Mutating a minibinder against an ankyrin repeat protein

The target, an ankyrin repeat domain-containing protein from Actinomycetes (possibly a single domain of it): MNSDLSPTHSAVELGNLVELHRLLLAGADVHEEHDGLTLLHAAVDAEIDSHTQTGKPLHVDATALLLAHGADPQRKSGGGSGVSAHHMAFVSGHWLACALFEAWTARSQSGS

The starting design, a 92-residue minibinder: MSRLEKFKEYLEILARIVAKKDGEEAELERQMIRRILRAIRMHENPIDIVERGLEVVDEFEKKGKSKLFIIVKEILKELLEEVKKEAEKAAQ

Modelled complex:
Amino acid sequence: MNSDLSPTHSAVELGNLVELHRLLLAGADVHEEHDGLTLLHAAVDAEIDSHTQTGKPLHVDATALLLAHGADPQRKSGGGSGVSAHHMAFVSGHWLACALFEAWTARSQSGS
Amino acid sequence: MSRLEKFKEYLEILARIVAKKDGEEAELERQMIRRILRAIRMHENPIDIVERGLEVVDEFEKKGKSKLFIIVKEILKELLEEVKKEAEKAAQ
């Protein structure tokens, strides 16, 4: 149930980026899962859902913050048995998150 | 286009339509659609996707009533039979 969300997952769901940042700086696990969702999966889901429901422009606010805190877009959900947040973004049509993840990954692989 | 991909597109259209509606029934419909779309986006195995979708509809039927729950449930039941048949053919 969404009402039982951890503090970090709740911050992602509500779009409370200040609180999310504060929790992660305080040592919250950036790889935490709730209902088989990492924080990055939860961010992609919330971003595409908000865009679909409201028509507001697609954005990567929570997604980008999580990357800055060490979230891995290739990390698979469900303890490794699921899909990555990058995969989820792709099948969701969240093109901006895909572009961000691709650029992020390319810099990591080519940085040296 | 696969039947599951067509279902995903159908749900995306429904999400936009229901987003314009007011009331508790519409809110439950939006939440159900979001949860099923999440299942489609989070899983690769079609059987897992459809079984999770049926679980989601069952959960929302306990919270309220909507003709949309019935329609979506029937579509998912048909999809389950189709994806099971495809899995059997692939295993031969």

The site on the target is mostly helical. It includes an acidic patch (Glu13, Asp45, Asp49), a polar stretch from His51 to Thr54, and a largely nonpolar surface that takes in Leu37, Ile48, Val83, Met88 and Val91. Every structure and outcome here reflects how a computer model sees the interface, and none comes from an experiment.

In the starting design, the binder's second helix makes most of the contacts. Its Arg34 and Arg38 pair with the acidic patch, its Arg41 lies against the target's Val91 and Ser92, and its Met42 rests on the target's Leu37, His41 and Met88. In the following loop, binder Glu44 meets target Val83 and His87. From the first helix, binder Lys8 hydrogen-bonds to the backbone of target Val91, and binder Ala19 touches target Gln53.

All mutations are in the binder. Each variant is built on and compared with the template, meaning the best design so far, which at the outset is the starting design.

Is Arg41His predicted to be deleterious to binding of the target?

Prediction: Yes, severely. In the template, Arg41 packs against the target's Val91 and Ser92 and hydrogen-bonds to Ser92. With histidine there, the binder can no longer be placed on the target with confidence. The shorter side chain may be unable to span the same distance.

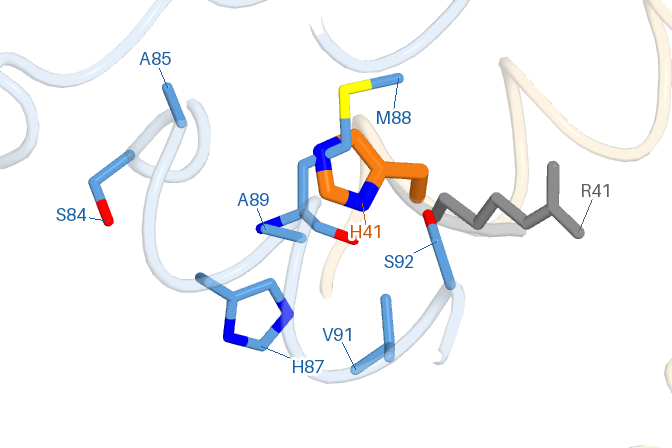
Arg41His laid onto the template's pose near target Met88, Val91 and Ser92, with the old side chain gray, the new one orange and the target's residues blue. Each close-up shows one of several predicted models, with close polar atoms joined by dashes; the discussion ignores those that don't recur across predictions.

Does the pair Ala19Gly and Arg30Met do anything to predicted binding at all?

Prediction: Yes, it weakens it greatly. Ala19 in the first helix rests on the target's Gln53, which Arg30 in the second only grazes, and the variant has no reliable pose. Glycine removes a packing methyl group and tends to loosen helices, while methionine removes a positive charge facing an acidic target. Either could be responsible.

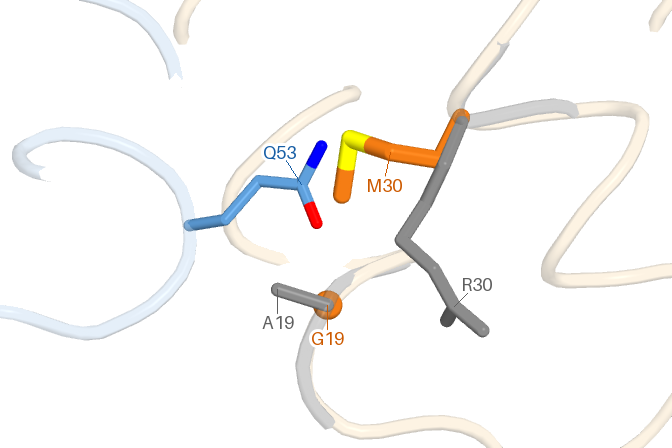
Ala19Gly and Arg30Met laid onto the template's pose, with target Gln53.

What, in brief, is the expected binding consequence of Arg41Leu?

Prediction: A steep decline. Leucine might seem a natural partner for the target's Val91, but no convincing complex forms. It is shorter than arginine and cannot hydrogen-bond to the target's Ser92, so nonpolar character alone appears insufficient here.

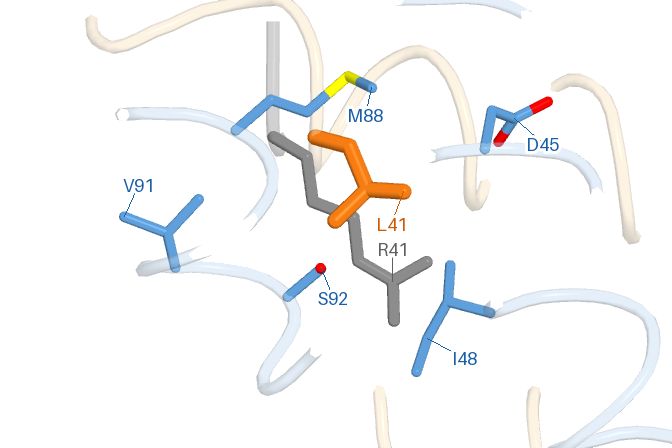
Arg41Leu with target Ile48, Met88, Val91 and Ser92.

Is predicted binding increased, decreased or unchanged by Arg41Gln?

Prediction: Decreased, by a wide margin. Glutamine can donate hydrogen bonds, as arginine does to the target's Ser92, yet the binder's placement becomes uncertain. It probably offers too little reach and too little surface for packing against the target's Val91.

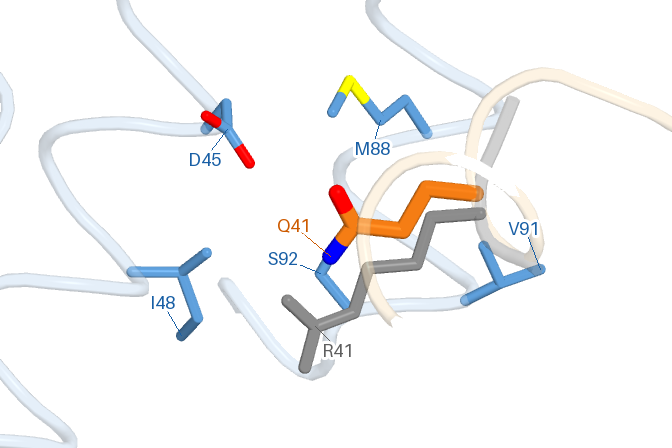
Arg41Gln laid onto the template's pose, with target Ile48, Met88, Val91 and Ser92.

Would Arg41Phe be expected to make the binder better?

Prediction: Probably not; it looks far worse. Phenylalanine supplies a broad ring where arginine lay against the target's Val91 and Ser92, but the model finds no dependable arrangement of the two proteins. The ring has no polar tip, which may matter beside a serine.

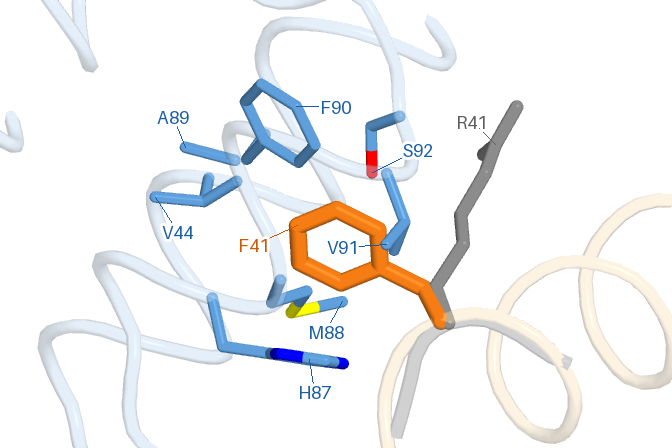
Arg41Phe laid onto the template's pose, with target His87, Met88, Val91 and Ser92.

Are Arg16Glu and Arg52Lys together predicted to harm binding?

Prediction: Yes, badly. Arg16 in the first helix only brushes the target's Thr52, and the binder's Arg52, in the third helix, has no lasting contact. Such sparse contacts do not explain why the pose becomes unreliable. Reversing a charge near an acidic target is a likelier cause than exchanging one basic residue for another, but the two mutations are not separated.

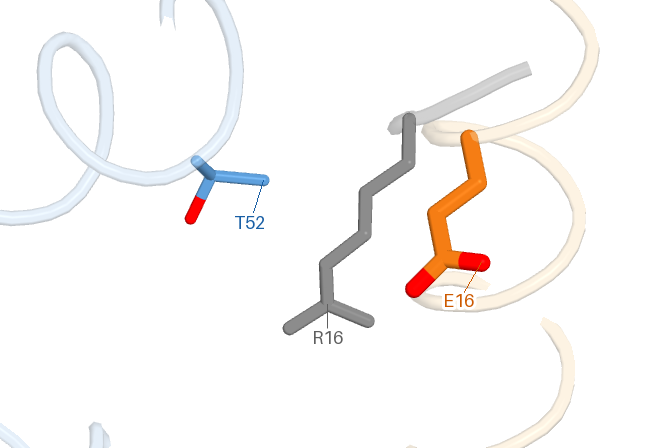
Arg16Glu laid onto the template's pose, with target Thr52.

Does Arg34Tyr have any effect on predicted binding?

Prediction: Yes, it weakens it sharply. Arg34 forms salt bridges with the target's Glu13, Asp45 and Asp49, and also packs against Asp49. An uncharged tyrosine cannot balance these clustered carboxylates, which is the likely reason the variant finds no settled position on the target.

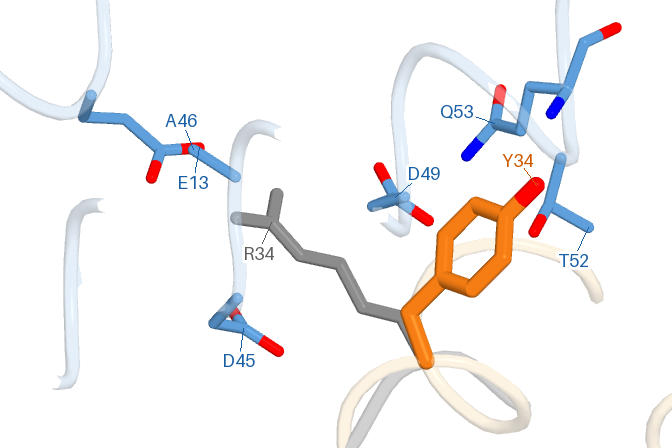
Arg34Tyr laid onto the template's pose, with target Glu13, Asp45 and Asp49.

How would you sum up the modelled binding consequence of Arg30His?

Prediction: A large decline. Arg30 makes only glancing contact with the target's Gln53, so the loss of a credible pose is more than its contacts account for. Both variants that replace it remove a positive charge, and one possibility is that this charge helps from a distance, through attraction to the acidic patch.

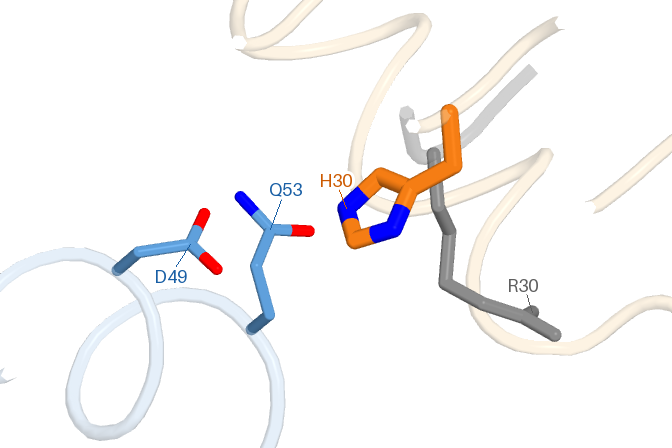
Arg30His with target Asp49 and Gln53.

Classify the effect of Arg41Tyr on predicted binding as increased, decreased or unchanged.

Prediction: Increased, by a wide margin. Tyrosine gives up arginine's hydrogen bond to the target's Ser92, but keeps the packing on Val91 and Ser92 and extends it to Met88. Its ring suits this mostly nonpolar surface. Phenylalanine has the same ring and fares poorly, so the hydroxyl seems important, although no hydrogen bond appears that would explain why. Arginine and tyrosine share a long reach, a flat group and a polar tip, a combination that histidine, leucine, glutamine and phenylalanine each lack in part. The variant becomes the template.

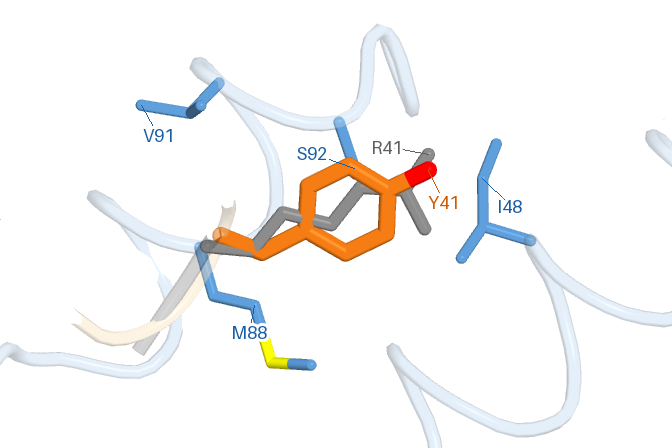
Arg41Tyr with target Ile48, Met88, Val91 and Ser92.

Is Glu44Gly likely to make the binder better?

Prediction: Probably not; it looks worse. From its loop, Glu44 packs against the target's Val83 and His87. Glycine leaves only a faint contact with Val83 and none with His87. The lost packing is the simplest explanation, and a more flexible loop may add to the cost. The template keeps Glu44.

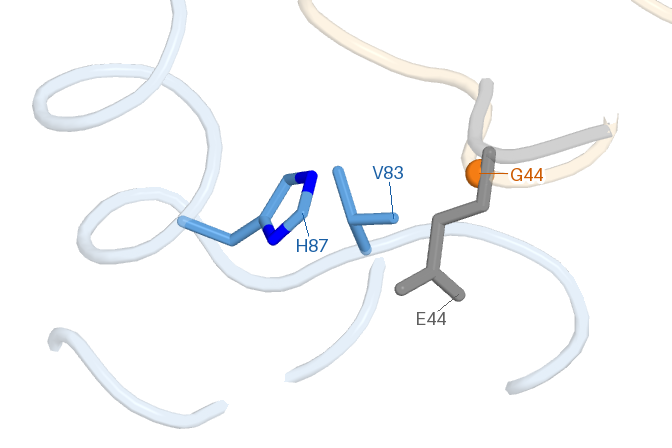
Glu44Gly with target Val83 and His87.

Is the combination of Ala19His and Lys77Glu predicted to be deleterious?

Prediction: No; it is advantageous. Where alanine simply touched the target's Gln53, His19 hydrogen-bonds to it and packs against both Gln53 and Thr54. The binder's Arg16 also gains packing on Thr54. A larger, polar side chain plausibly suits this polar stretch. Position 77, in the fourth helix, has no persistent target contact before or after, so the visible changes point toward His19, though neither mutation is tested alone. Both pass into the template.

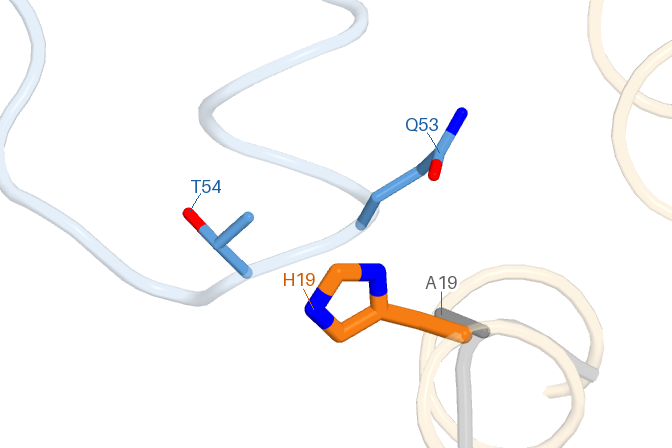
Ala19His with target Gln53 and Thr54.

Does Arg35Lys alter predicted binding at all?

Prediction: Not really, it is about neutral. Although position 35 adjoins Arg34 on the second helix, neither arginine nor lysine there holds a contact with the target, and the charge is conserved. The template retains arginine.

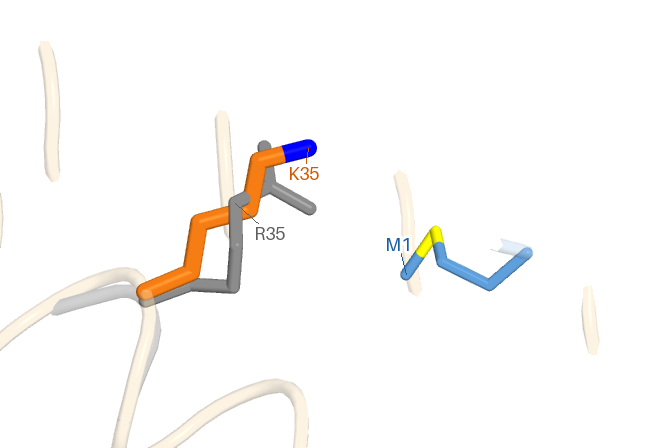
Arg35Lys with target Met1.

What is the expected binding consequence of Glu12Lys with Ile40Lys?

Prediction: A severe decline. Glu12 in the first helix packs on the target's Thr52, while Ile40 in the second lightly touches the target's Val91. With both replaced, the complex is no longer modelled with confidence. Lys12 may be repelled by the binder's nearby Lys8 and Arg16, or Lys40 may put a charge where the fold needs a nonpolar residue. The variant cannot distinguish these possibilities.

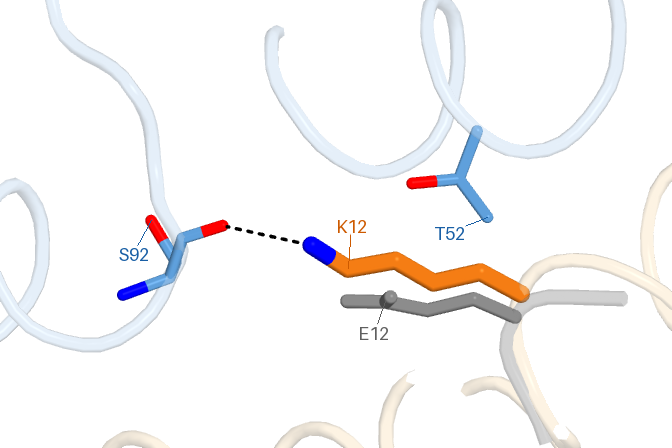
Glu12Lys with target Thr52 and Ser92.

Does His19Asn leave predicted binding increased, decreased or unchanged?

Prediction: Essentially unchanged. Asparagine still packs on the target's Gln53 and makes a hydrogen bond to its backbone. The contact with Thr54 is lost, as is a contact that the binder's Tyr41 makes with the target's Ile48 in the current template. This suggests that a polar residue engaging Gln53 is enough at position 19. His19 stays in the template.

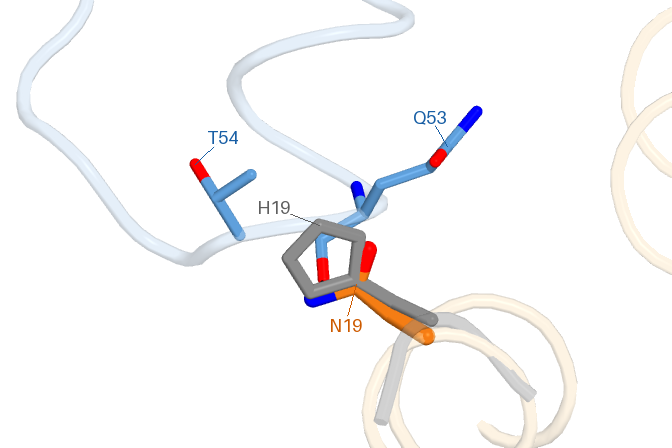
His19Asn with target Gln53 and Thr54.

Would Arg34Tyr be expected to improve the binder now that the template carries Tyr41, His19 and Glu77?

Prediction: Probably not; it looks much worse. The mutation again removes the salt bridges to the target's Glu13, Asp45 and Asp49, and again no trustworthy pose results. The gains elsewhere apparently cannot make up for the lost charge pairing.

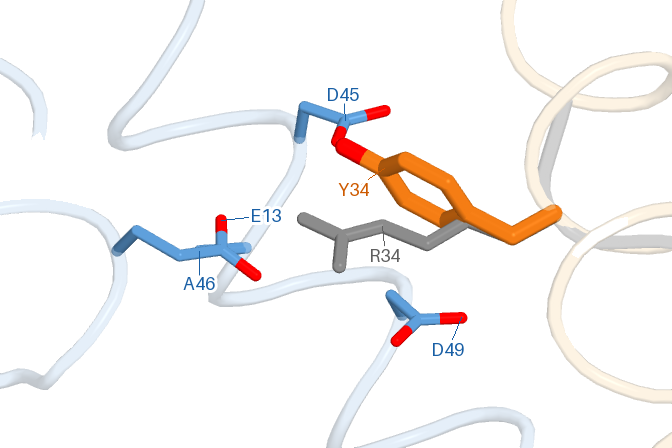
Arg34Tyr laid onto the template's pose, with target Glu13, Asp45, Ala46 and Asp49.

Is Arg16Asn with Tyr41Ile predicted to be deleterious to binding?

Prediction: Yes, strongly. In the current template, Arg16 hydrogen-bonds to the backbone of the target's Thr52 and Gln53 and packs on Thr54, while Tyr41 covers the target's Ile48, Met88, Val91 and Ser92. Both replacements are shorter, and the binder's position becomes uncertain. Isoleucine lacks reach and a polar tip, as leucine does, but the loss cannot be assigned to one mutation.

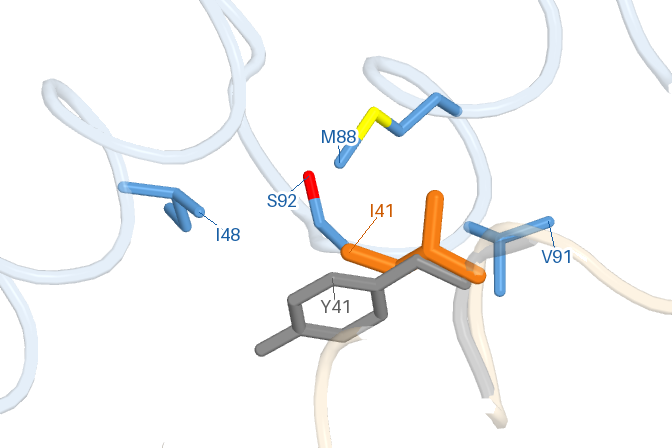
Tyr41Ile laid onto the template's pose, with target Ile48, Met88, Val91 and Ser92.

Does Arg16Tyr make any difference to predicted binding?

Prediction: Yes, it weakens it drastically, leaving no well-defined complex. Arg16 meets the target where a helix ends, a place where backbone carbonyls are typically free to accept hydrogen bonds. Its flexible, positively charged side chain can serve both Thr52 and Gln53, which a rigid tyrosine with one hydroxyl probably cannot. This variant changes position 16 alone, so it shows that the arginine matters in its own right.

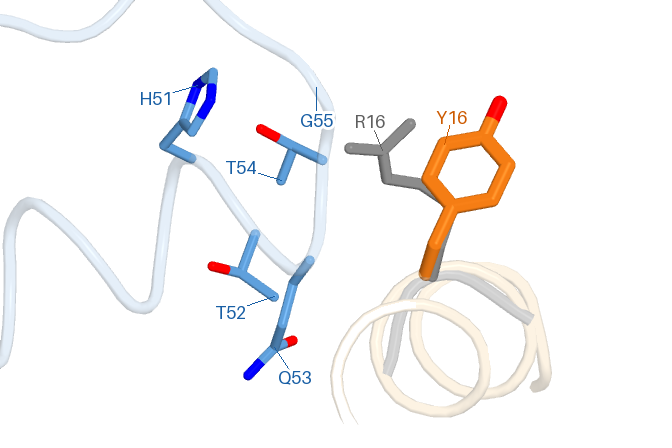
Arg16Tyr laid onto the template's pose, with target His51 through Gly55.

Briefly, what is the modelled binding consequence of Glu12Gln?

Prediction: Improvement. Glutamine packs on the target's Thr52 as glutamate did, and the binder's Arg16, one helical turn away, gains a hydrogen bond to the backbone of the target's His51. Removing the negative charge while keeping the shape may free Arg16 to turn toward the target, and may also lessen repulsion from its acidic surface. The mutation is carried forward.

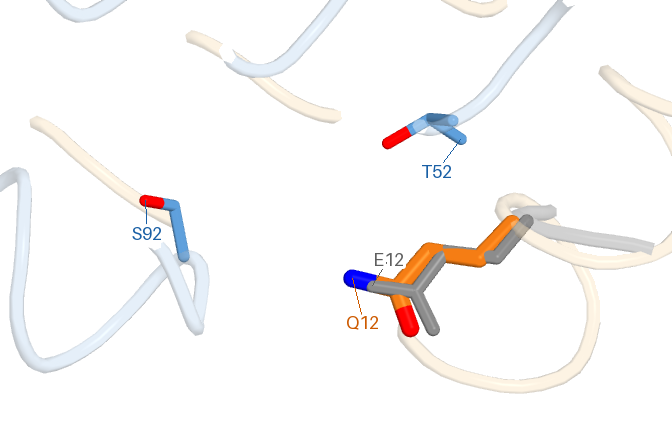
Glu12Gln with target Thr52 and Ser92.

The best design overall combines Glu12Gln, Ala19His, Arg41Tyr and Lys77Glu. It is predicted to bind far better than the starting design, and its interface is modelled with confidence.

Its sequence: MSRLEKFKEYLQILARIVHKKDGEEAELERQMIRRILRAIYMHENPIDIVERGLEVVDEFEKKGKSKLFIIVKEILEELLEEVKKEAEKAAQ

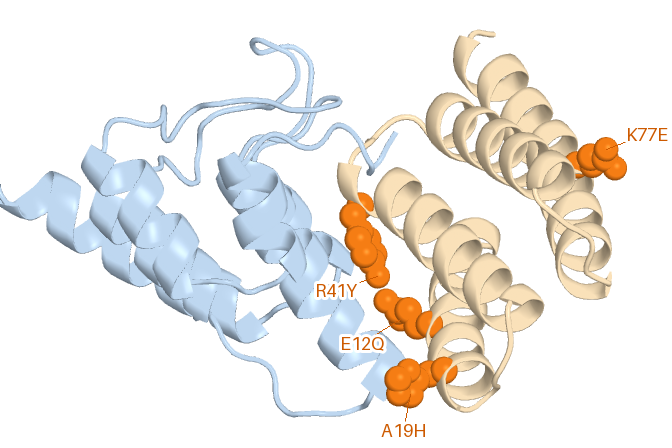
The whole final complex, with the target pale blue, the binder pale orange and the side chains that differ from the start shown as orange spheres.

For this target, the predictions favor a binder whose second helix spans the acidic patch and the nonpolar surface. Arginine at position 34 pairs with the target's Glu13, Asp45 and Asp49, and tyrosine at 41 covers the target's Ile48, Met88, Val91 and Ser92. Position 44 benefits from a side chain that reaches the target's Val83 and His87. The binder's Lys8, Arg38 and Met42 keep their contacts, but are never varied, so their importance is untested.

Along the first helix, the predictions favor polar side chains facing the target's His51 to Thr54: neutral glutamine at 12, arginine at 16 to bond with the backbone, and histidine or asparagine at 19 to engage Gln53. They argue against shorter or purely nonpolar residues at 41, glycine at 44, and giving up the arginines at 16, 30 or 34, even though Arg30 hardly meets the target.